A binder for this site has to solve two chemical problems at once. The surface offers aromatic rings that invite close, greasy packing, but they sit among lysines, arginine and acidic side chains that prefer water or an oppositely charged partner. The target is a protein with the ferredoxin-like fold of large ribosomal subunit protein uL30, and the binder is a 123-residue nanobody. Nothing here is measured in a lab: the structures and every effect on binding are computed predictions.

Target sequence: MIAIIRMRGEAGTRRDVIDTFKMLRLKKIYSARLIEKTSQNIGMIRKIDNFAAWGEASEEIEKILEKPMGLKPPKGGLKSKKLKYPRGDIGYCGDKINDLIKKMI

Starting nanobody: QVQLQESGGGLVQAGGSLRLSCTASGRTSSIHTMGWFRQAPGKEREFVATVNLNGGLTDYADSVKGRFTISRDNAKNTVYLQMNSLKPEDTAVYYCAASTSGFPWDAGEYDYWGQGTQVTVSS

Here is the predicted structure of the unmutated complex.
Amino acid sequence: MIAIIRMRGEAGTRRDVIDTFKMLRLKKIYSARLIEKTSQNIGMIRKIDNFAAWGEASEEIEKILEKPMGLKPPKGGLKSKKLKYPRGDIGYCGDKINDLIKKMI
Amino acid sequence: QVQLQESGGGLVQAGGSLRLSCTASGRTSSIHTMGWFRQAPGKEREFVATVNLNGGLTDYADSVKGRFTISRDNAKNTVYLQMNSLKPEDTAVYYCAASTSGFPWDAGEYDYWGQGTQVTVSS
Repeated sequence: MIAIIRMRGEAGTRRDVIDTFKMLRLKKIYSARLIEKTSQNIGMIRKIDNFAAWGEASEEIEKILEKPMGLKPPKGGLKSKKLKYPRGDIGYCGDKINDLIKKMI
Repeated sequence: QVQLQESGGGLVQAGGSLRLSCTASGRTSSIHTMGWFRQAPGKEREFVATVNLNGGLTDYADSVKGRFTISRDNAKNTVYLQMNSLKPEDTAVYYCAASTSGFPWDAGEYDYWGQGTQVTVSS
């Protein structure tokens, strides 16, 4: 399963990005969910890659995110909402998504 | 600080197969993701495939899904592109690329590039 965290709002954002977050039921900043690792779902992630953090969820995180939910702002803050992992917090971060989610619950 | 060397290009009949290789050298521990792009004459360079070197996540352009497979051998700092069921439309220079961050689909997000290898598919 892939965990997705919405990291940016929709101001000044292309319509396809807005529609993709709506389809994923991730309407607010720091909303998070799981999705299956399918070609279709990766295609949706590609559209929102600059607006979300995502990676492979652990079993612990899969139990926490059984349904889409709002997370708290991360304890200790973020490195950057503009730069991709590992320099910032945006985009694909592999299993490090689990550490980020733990700071947000 | 990272060098990429492609090999395996050449001439092949339509319906045939080729396997491209790309070996990274230098400061390879900084590489997060590797991918393949291609450029046909008179066209823009286009995304073909990408693989994350830690988790092994892959993605492909729609035009090659089901025909091409990207894989990695971290022990050799090498990625492969297995190209099956080749069509004349696959004729291009194929470029290996590496990124130190993210899982990019766009050429502008890749930091290092190989010199390219020609693939020509004849009917």

Numbering runs sequentially along each chain, without an antibody numbering scheme. The starting design reaches the target mostly through its CDR2 and CDR3 loops. Each step mutates the current lead, the best design up to that point.

## Step 1: Two rings exchanged

For H32N/W105V, the predicted change in binding is a large decrease. In the current lead, His32 in CDR1 rests against the target's Tyr85, while Trp105 in CDR3 spreads over its Arg46, Asp49 and Trp54. The variant has no reliable bound structure. Valine cannot cover what an indole ring covers, a plausible cause, though the histidine ring disappears too.

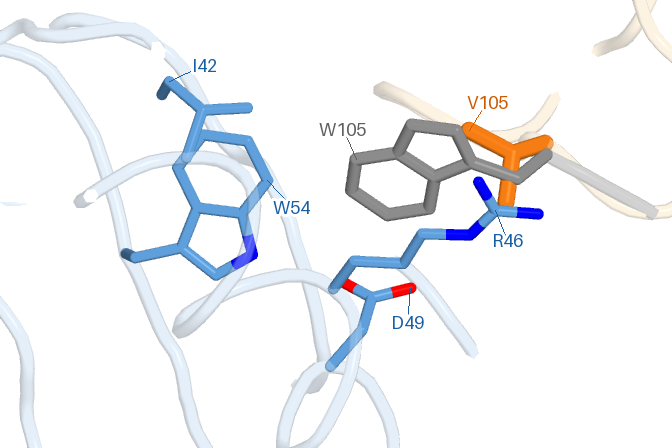
W105V overlaid on the lead's pose near Arg46, Asp49 and Trp54, with the old side chain gray, the new one orange and target residues blue. In every panel, a dashed line is a polar contact in that particular model; the text goes by what most predictions agree on, which may be fewer bonds.

## Step 2: Neighbors in CDR3

The G102H/F103V variant is dropped, as it is predicted to bind much worse. Gly102 makes a backbone-to-backbone hydrogen bond with the target's Tyr85, and Phe103 lies against its Trp54 and Tyr92. With both replaced, no clear binding mode emerges. Histidine may crowd the backbone pairing, and valine may leave a gap beside the rings.

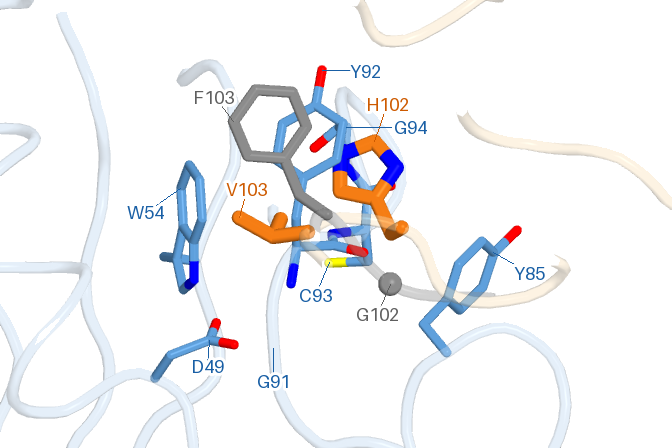
G102H/F103V overlaid on the lead's pose, with target Trp54, Tyr85 and Tyr92.

## Step 3: An acid and a ring in CDR2

The G55D/L57F change is predicted to hurt binding badly. Gly55 only grazes the target's Tyr92, whereas Leu57 nestles against its Lys37, Trp54 and Tyr92. The variant's placement is uncertain. Phenylalanine may be the wrong shape for leucine's space, or the new aspartate may be unwelcome near the target's Glu56.

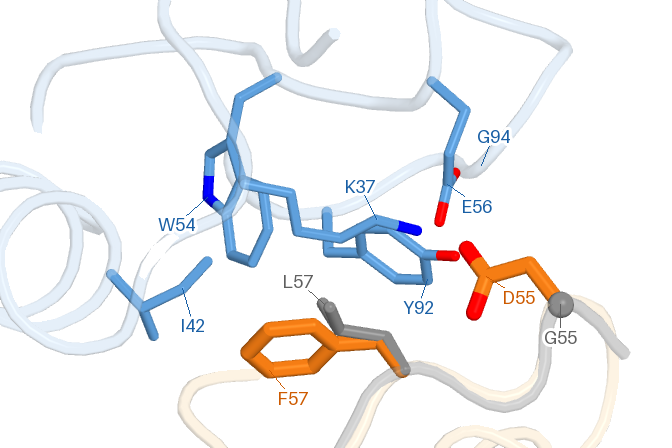
G55D/L57F overlaid on the lead's pose, with target Lys37, Trp54, Glu56 and Tyr92.

## Step 4: Methionine and proline

The G55M/L57P variant shows sharply reduced predicted binding and no dependable pose. Proline lacks leucine's reach toward the target's Trp54 and Tyr92, and it restricts the backbone. That could distort CDR2, although methionine's share of the loss is unknown.

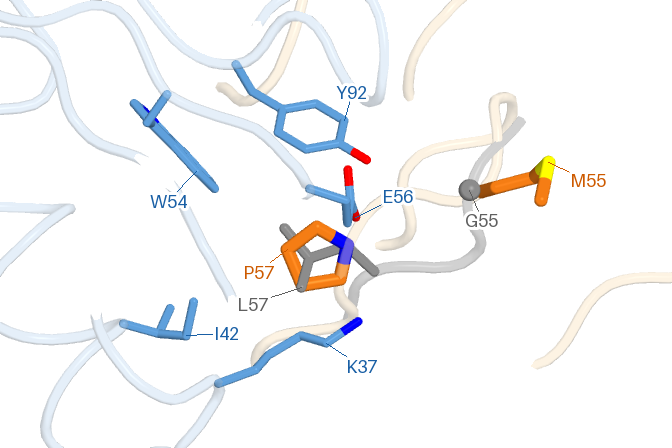
G55M/L57P overlaid on the lead's pose, with target Lys37, Trp54 and Tyr92.

## Step 5: Branched side chains in CDR3

With S101V/G102L, predicted binding falls steeply. Ser101 sits against the target's Lys84, next to the Gly102 backbone bond, and the variant cannot be placed with confidence. Both mutations add bulk, but this is the second loss involving Gly102, hinting that the main chains approach too closely for a side chain there.

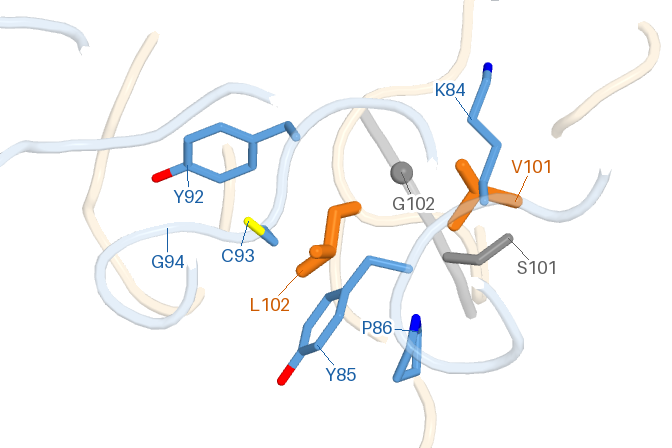
S101V/G102L overlaid on the lead's pose, with target Lys84, Tyr85 and Pro86.

## Step 6: Two arginines

The S101R/W105R variant is set aside, with far weaker binding expected and no settled pose. The mutations put positive charges where the lead touches the target's Lys84 and Arg46. Repulsion is a reasonable guess, as is the loss of Trp105's broad packing surface.

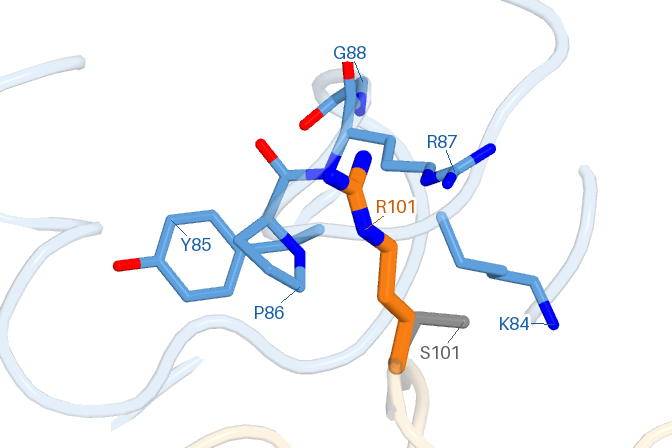
S101R overlaid on the lead's pose, with target Lys84, Tyr85 and Arg87.

## Step 7: A base and a ring in CDR2

The G55K/L57F change is predicted to be very damaging, again leaving the complex ill defined. Compared with step 3, the charge at binder position 55 is reversed, yet the result is alike. Suspicion falls on the shared phenylalanine, which may fit the target's Trp54 and Tyr92 less well than leucine, though both variants also lose Gly55.

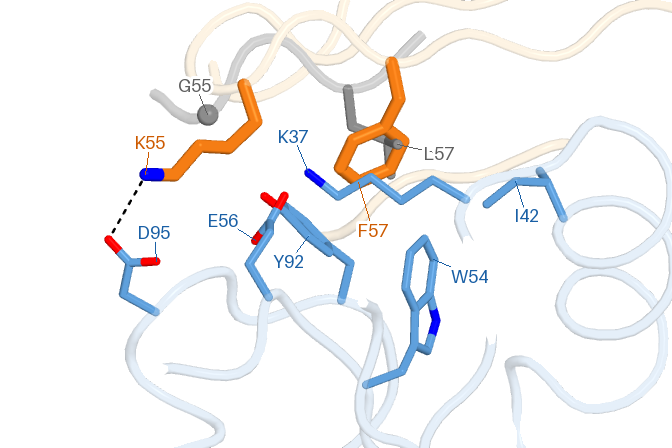
G55K/L57F, with target Trp54, Glu56, Tyr92 and Asp95.

## Step 8: One mutation in each of two loops

The N52L/S101E variant shows much poorer predicted binding. Asn52 in CDR2 lies against the target's Tyr92, and Ser101 against its Lys84. Leucine beside a ring and glutamate beside a lysine both sound sensible, but no trustworthy pose results, and the contacts do not explain why.

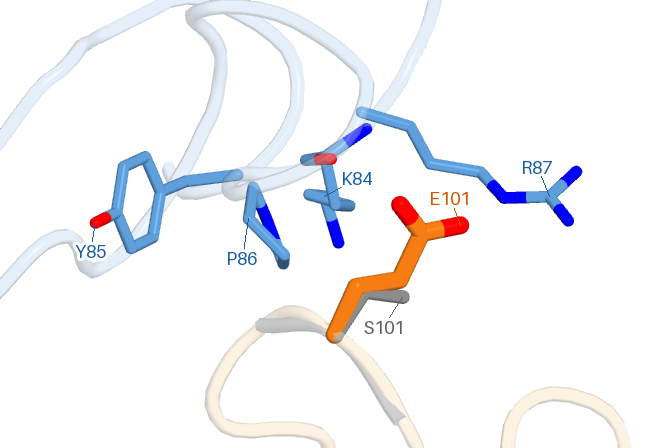
S101E overlaid on the lead's pose, with target Lys84, Tyr85 and Arg87.

## Step 9: Serine and valine

For G55S/S101V, the predicted change in binding is an increase, and this becomes the current lead. Where glycine only brushed the target's Tyr92, Ser55 hydrogen-bonds to it. Val101 keeps the contact with the target's Lys84, whose long hydrocarbon stem suits a small nonpolar partner. The binder's Glu109, already salt-bridged to that lysine, now packs against it too, while His32 loses its packing on the target's Tyr85.

Either mutation could be responsible for the gain. Since valine is acceptable here, G102L looks the likelier culprit in step 5.

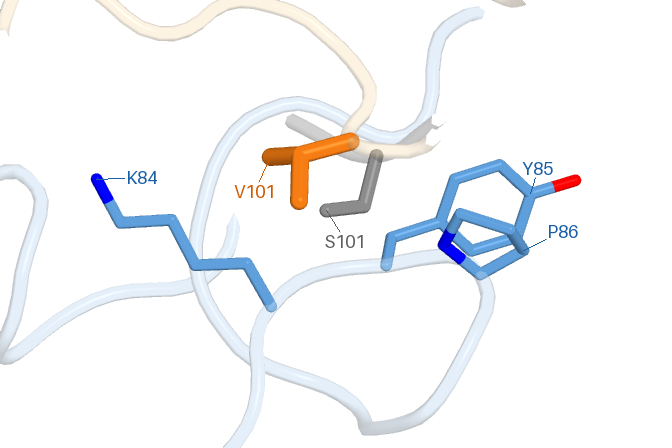
S101V, with target Lys84, Tyr85 and Pro86.

## Step 10: Aspartate and serine

The L57D/V101S variant is rejected, being predicted to bind far worse, with no convincing pose. Serine at 101 was workable in the starting design, which points toward Asp57. It would put a water-seeking charge where leucine covers the target's Trp54 and Tyr92.

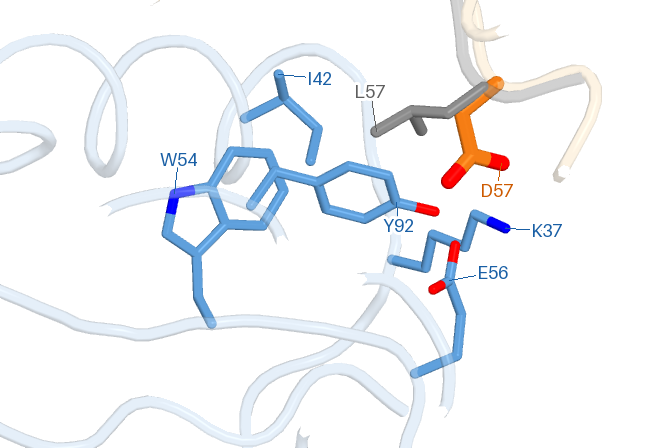
L57D overlaid on the lead's pose, with target Lys37, Trp54 and Tyr92.

## Step 11: Two threonines

The I31T/P104T change is predicted to help binding, and both mutations join the current lead. Position 31 in CDR1 makes no lasting target contact before or after. Pro104 in CDR3 had none either, and Thr104 just brushes the target's Lys84. These contacts do not explain the gain. Removing proline might let CDR3 settle more comfortably, but that is conjecture.

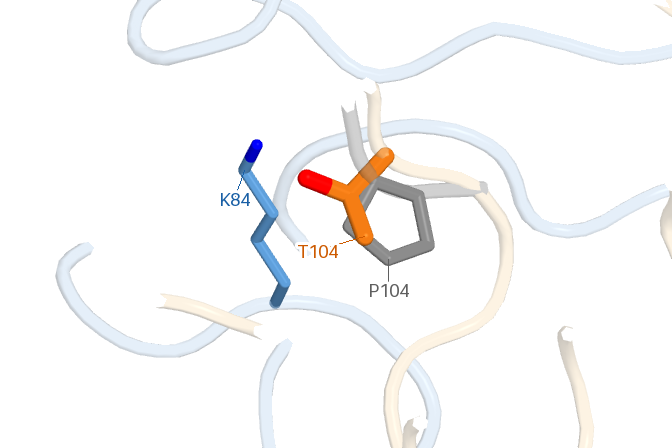
P104T, with target Lys84.

## Step 12: Tryptophan and asparagine

The S55W/T104N variant shows essentially unchanged predicted binding, so the current lead stays. Trp55 gives up serine's hydrogen bond to the target's Tyr92, but packs across its Tyr85 and the stretch from Tyr92 to Lys96, hydrogen-bonding to Asp95. Asn104 lightly touches the target's Asp49 and Lys84. Meanwhile, the binder's Glu109 loses both its packing and its salt bridge with Lys84. Gains and losses may cancel: a wider footprint need not make a better design.

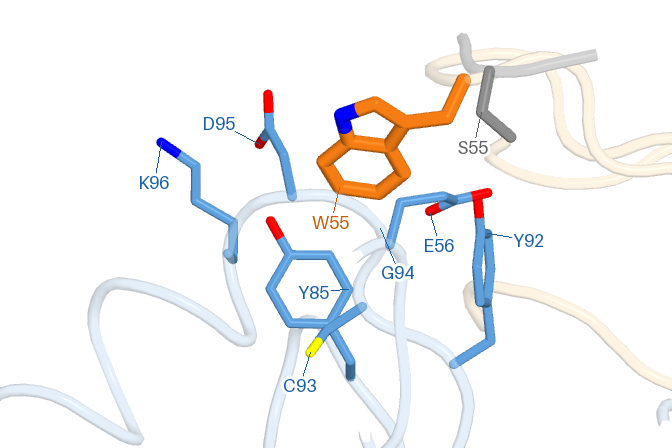
S55W, with target Tyr85, Tyr92, Asp95 and Lys96.

## Step 13: Valine and tyrosine

With L57V/F103Y, computed binding drops heavily and the pose becomes uncertain. The mutations look conservative, but both alter residues that press on the target's Trp54 and Tyr92. Valine may fall short of those rings, while tyrosine adds a hydroxyl that needs room and a polar partner.

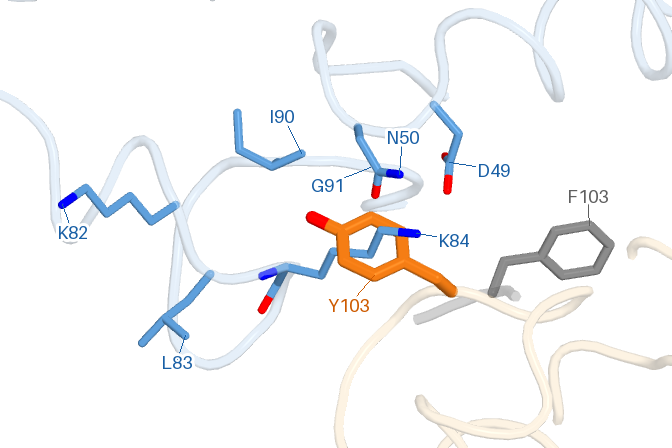
F103Y overlaid on the lead's pose, with target Asp49, Asn50 and Lys84.

## Step 14: Arginine in CDR2 and CDR3

The S55R/E109R variant is not kept, as it is predicted to bind worse. Arg55 trades the hydrogen bond to the target's Tyr92 for salt bridges with its Glu56 and Asp95. Arg109 removes glutamate's awkward closeness to the target's Asp49 and hydrogen-bonds to its Asn50, but turns the salt bridge with Lys84 into a meeting of like charges. That repulsion may outweigh the new pairings, though neither mutation is tested alone.

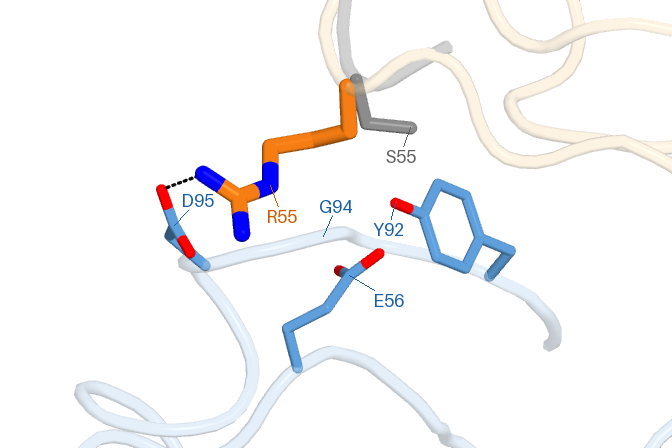
S55R, with target Glu56, Tyr92 and Asp95.

## Step 15: Aspartate and tyrosine

The N52D/F103Y change is predicted to weaken binding severely, with no credible complex. Aspartate keeps asparagine's shape but places a charge against the target's Tyr92. Tyr103 also featured in step 13, so its hydroxyl is a suspect, although each time its companion mutation could be at fault.

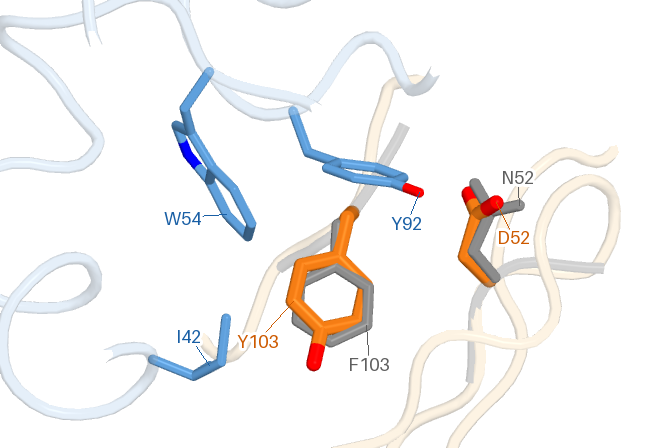
N52D/F103Y overlaid on the lead's pose, with target Ile42, Trp54 and Tyr92.

## Step 16: Arginine for two small residues

The S55R/G102R variant shows greatly diminished predicted binding and no well-defined pose. Arg55 was compatible with a bound structure in step 14, so Arg102 is the likelier problem. Its long side chain may prevent the backbone pairing with the target's Tyr85.

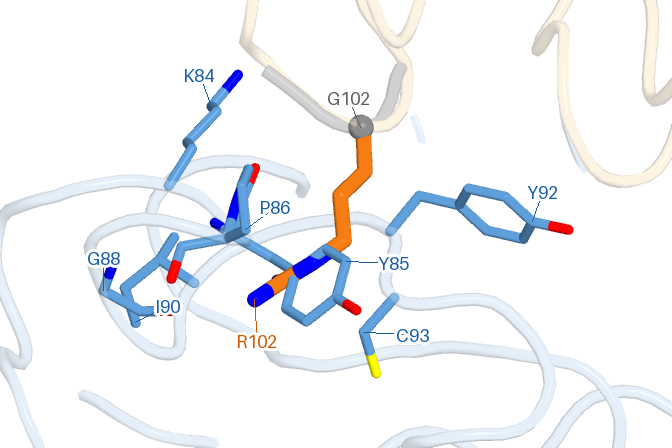
G102R overlaid on the lead's pose, with target Lys84, Tyr85 and Tyr92.

## Step 17: Small polar side chains

For L57N/G102S, the predicted change is a large loss of binding, and the placement is unreliable. Asparagine is about leucine's size but a poor substitute for its greasy contact with the target's Trp54 and Tyr92. Even serine may be too much at 102, where the loop could depend on a backbone shape that favors glycine.

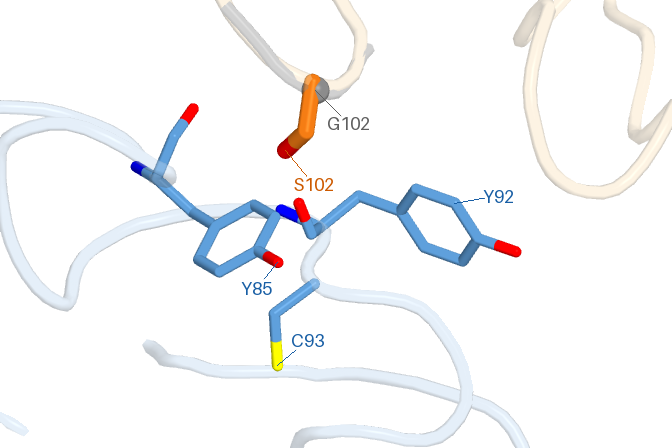
G102S overlaid on the lead's pose, with target Tyr85, Tyr92 and Cys93.

## Step 18: A methyl and a different ring

The T100V/W105Y variant is discarded, with much weaker binding predicted and no firm pose. Thr100 in CDR3 only skims the target's Tyr85 and Pro86, whereas Trp105 spans its Arg46, Asp49 and Trp54. Tyrosine's smaller ring may not cover that patch, though the loss of threonine's hydroxyl could also matter.

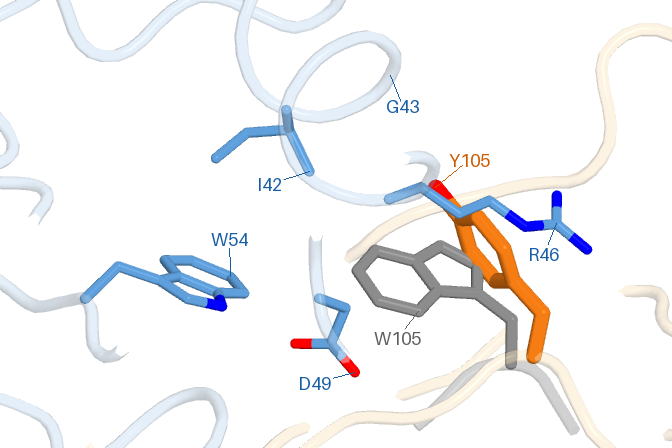
W105Y overlaid on the lead's pose, with target Arg46, Asp49 and Trp54.

## What this target wants

The best design overall comes from step 11 and carries I31T/G55S/S101V/P104T. It has a confidently modelled interface and is predicted to bind better than the start.

Final nanobody: QVQLQESGGGLVQAGGSLRLSCTASGRTSSTHTMGWFRQAPGKEREFVATVNLNSGLTDYADSVKGRFTISRDNAKNTVYLQMNSLKPEDTAVYYCAASTVGFTWDAGEYDYWGQGTQVTVSS

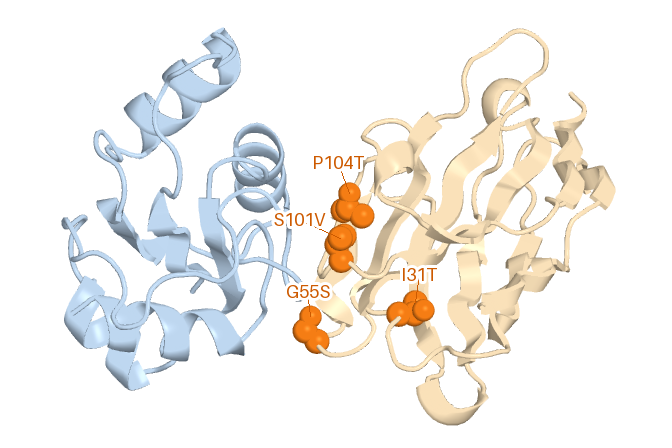
The whole final complex, with the target pale blue, the binder pale orange and side chains that differ from the start as orange spheres.

The predictions favor keeping a closely fitted core on the target's Trp54 and Tyr92: the binder's Leu57 and Phe103 against both rings, neutral Asn52 beside Tyr92, and the broad Trp105 extending to Arg46 and Asp49. They also favor glycine at 102, where the backbone pairs with the target's Tyr85. Every variant that changed one of these five positions fared far worse, even with similar side chains, although mutations always came in pairs.

The edges allow more freedom. The predictions favor a small hydrogen-bonding serine at 55, with a tryptophan-bearing variant doing about as well, along with valine at 101 and an acid at 109 beside the target's Lys84. Threonines at 31 and 104 are favored as a pair, for unclear reasons. The binder's His32, Asp59 and framework Lys65 complete the interface at the target's Pro86, Ile42 and Ser39, respectively. The modelled results argue against shrinking the core side chains, making them more polar, adding bulk at 102, or facing Lys84 with a positive charge.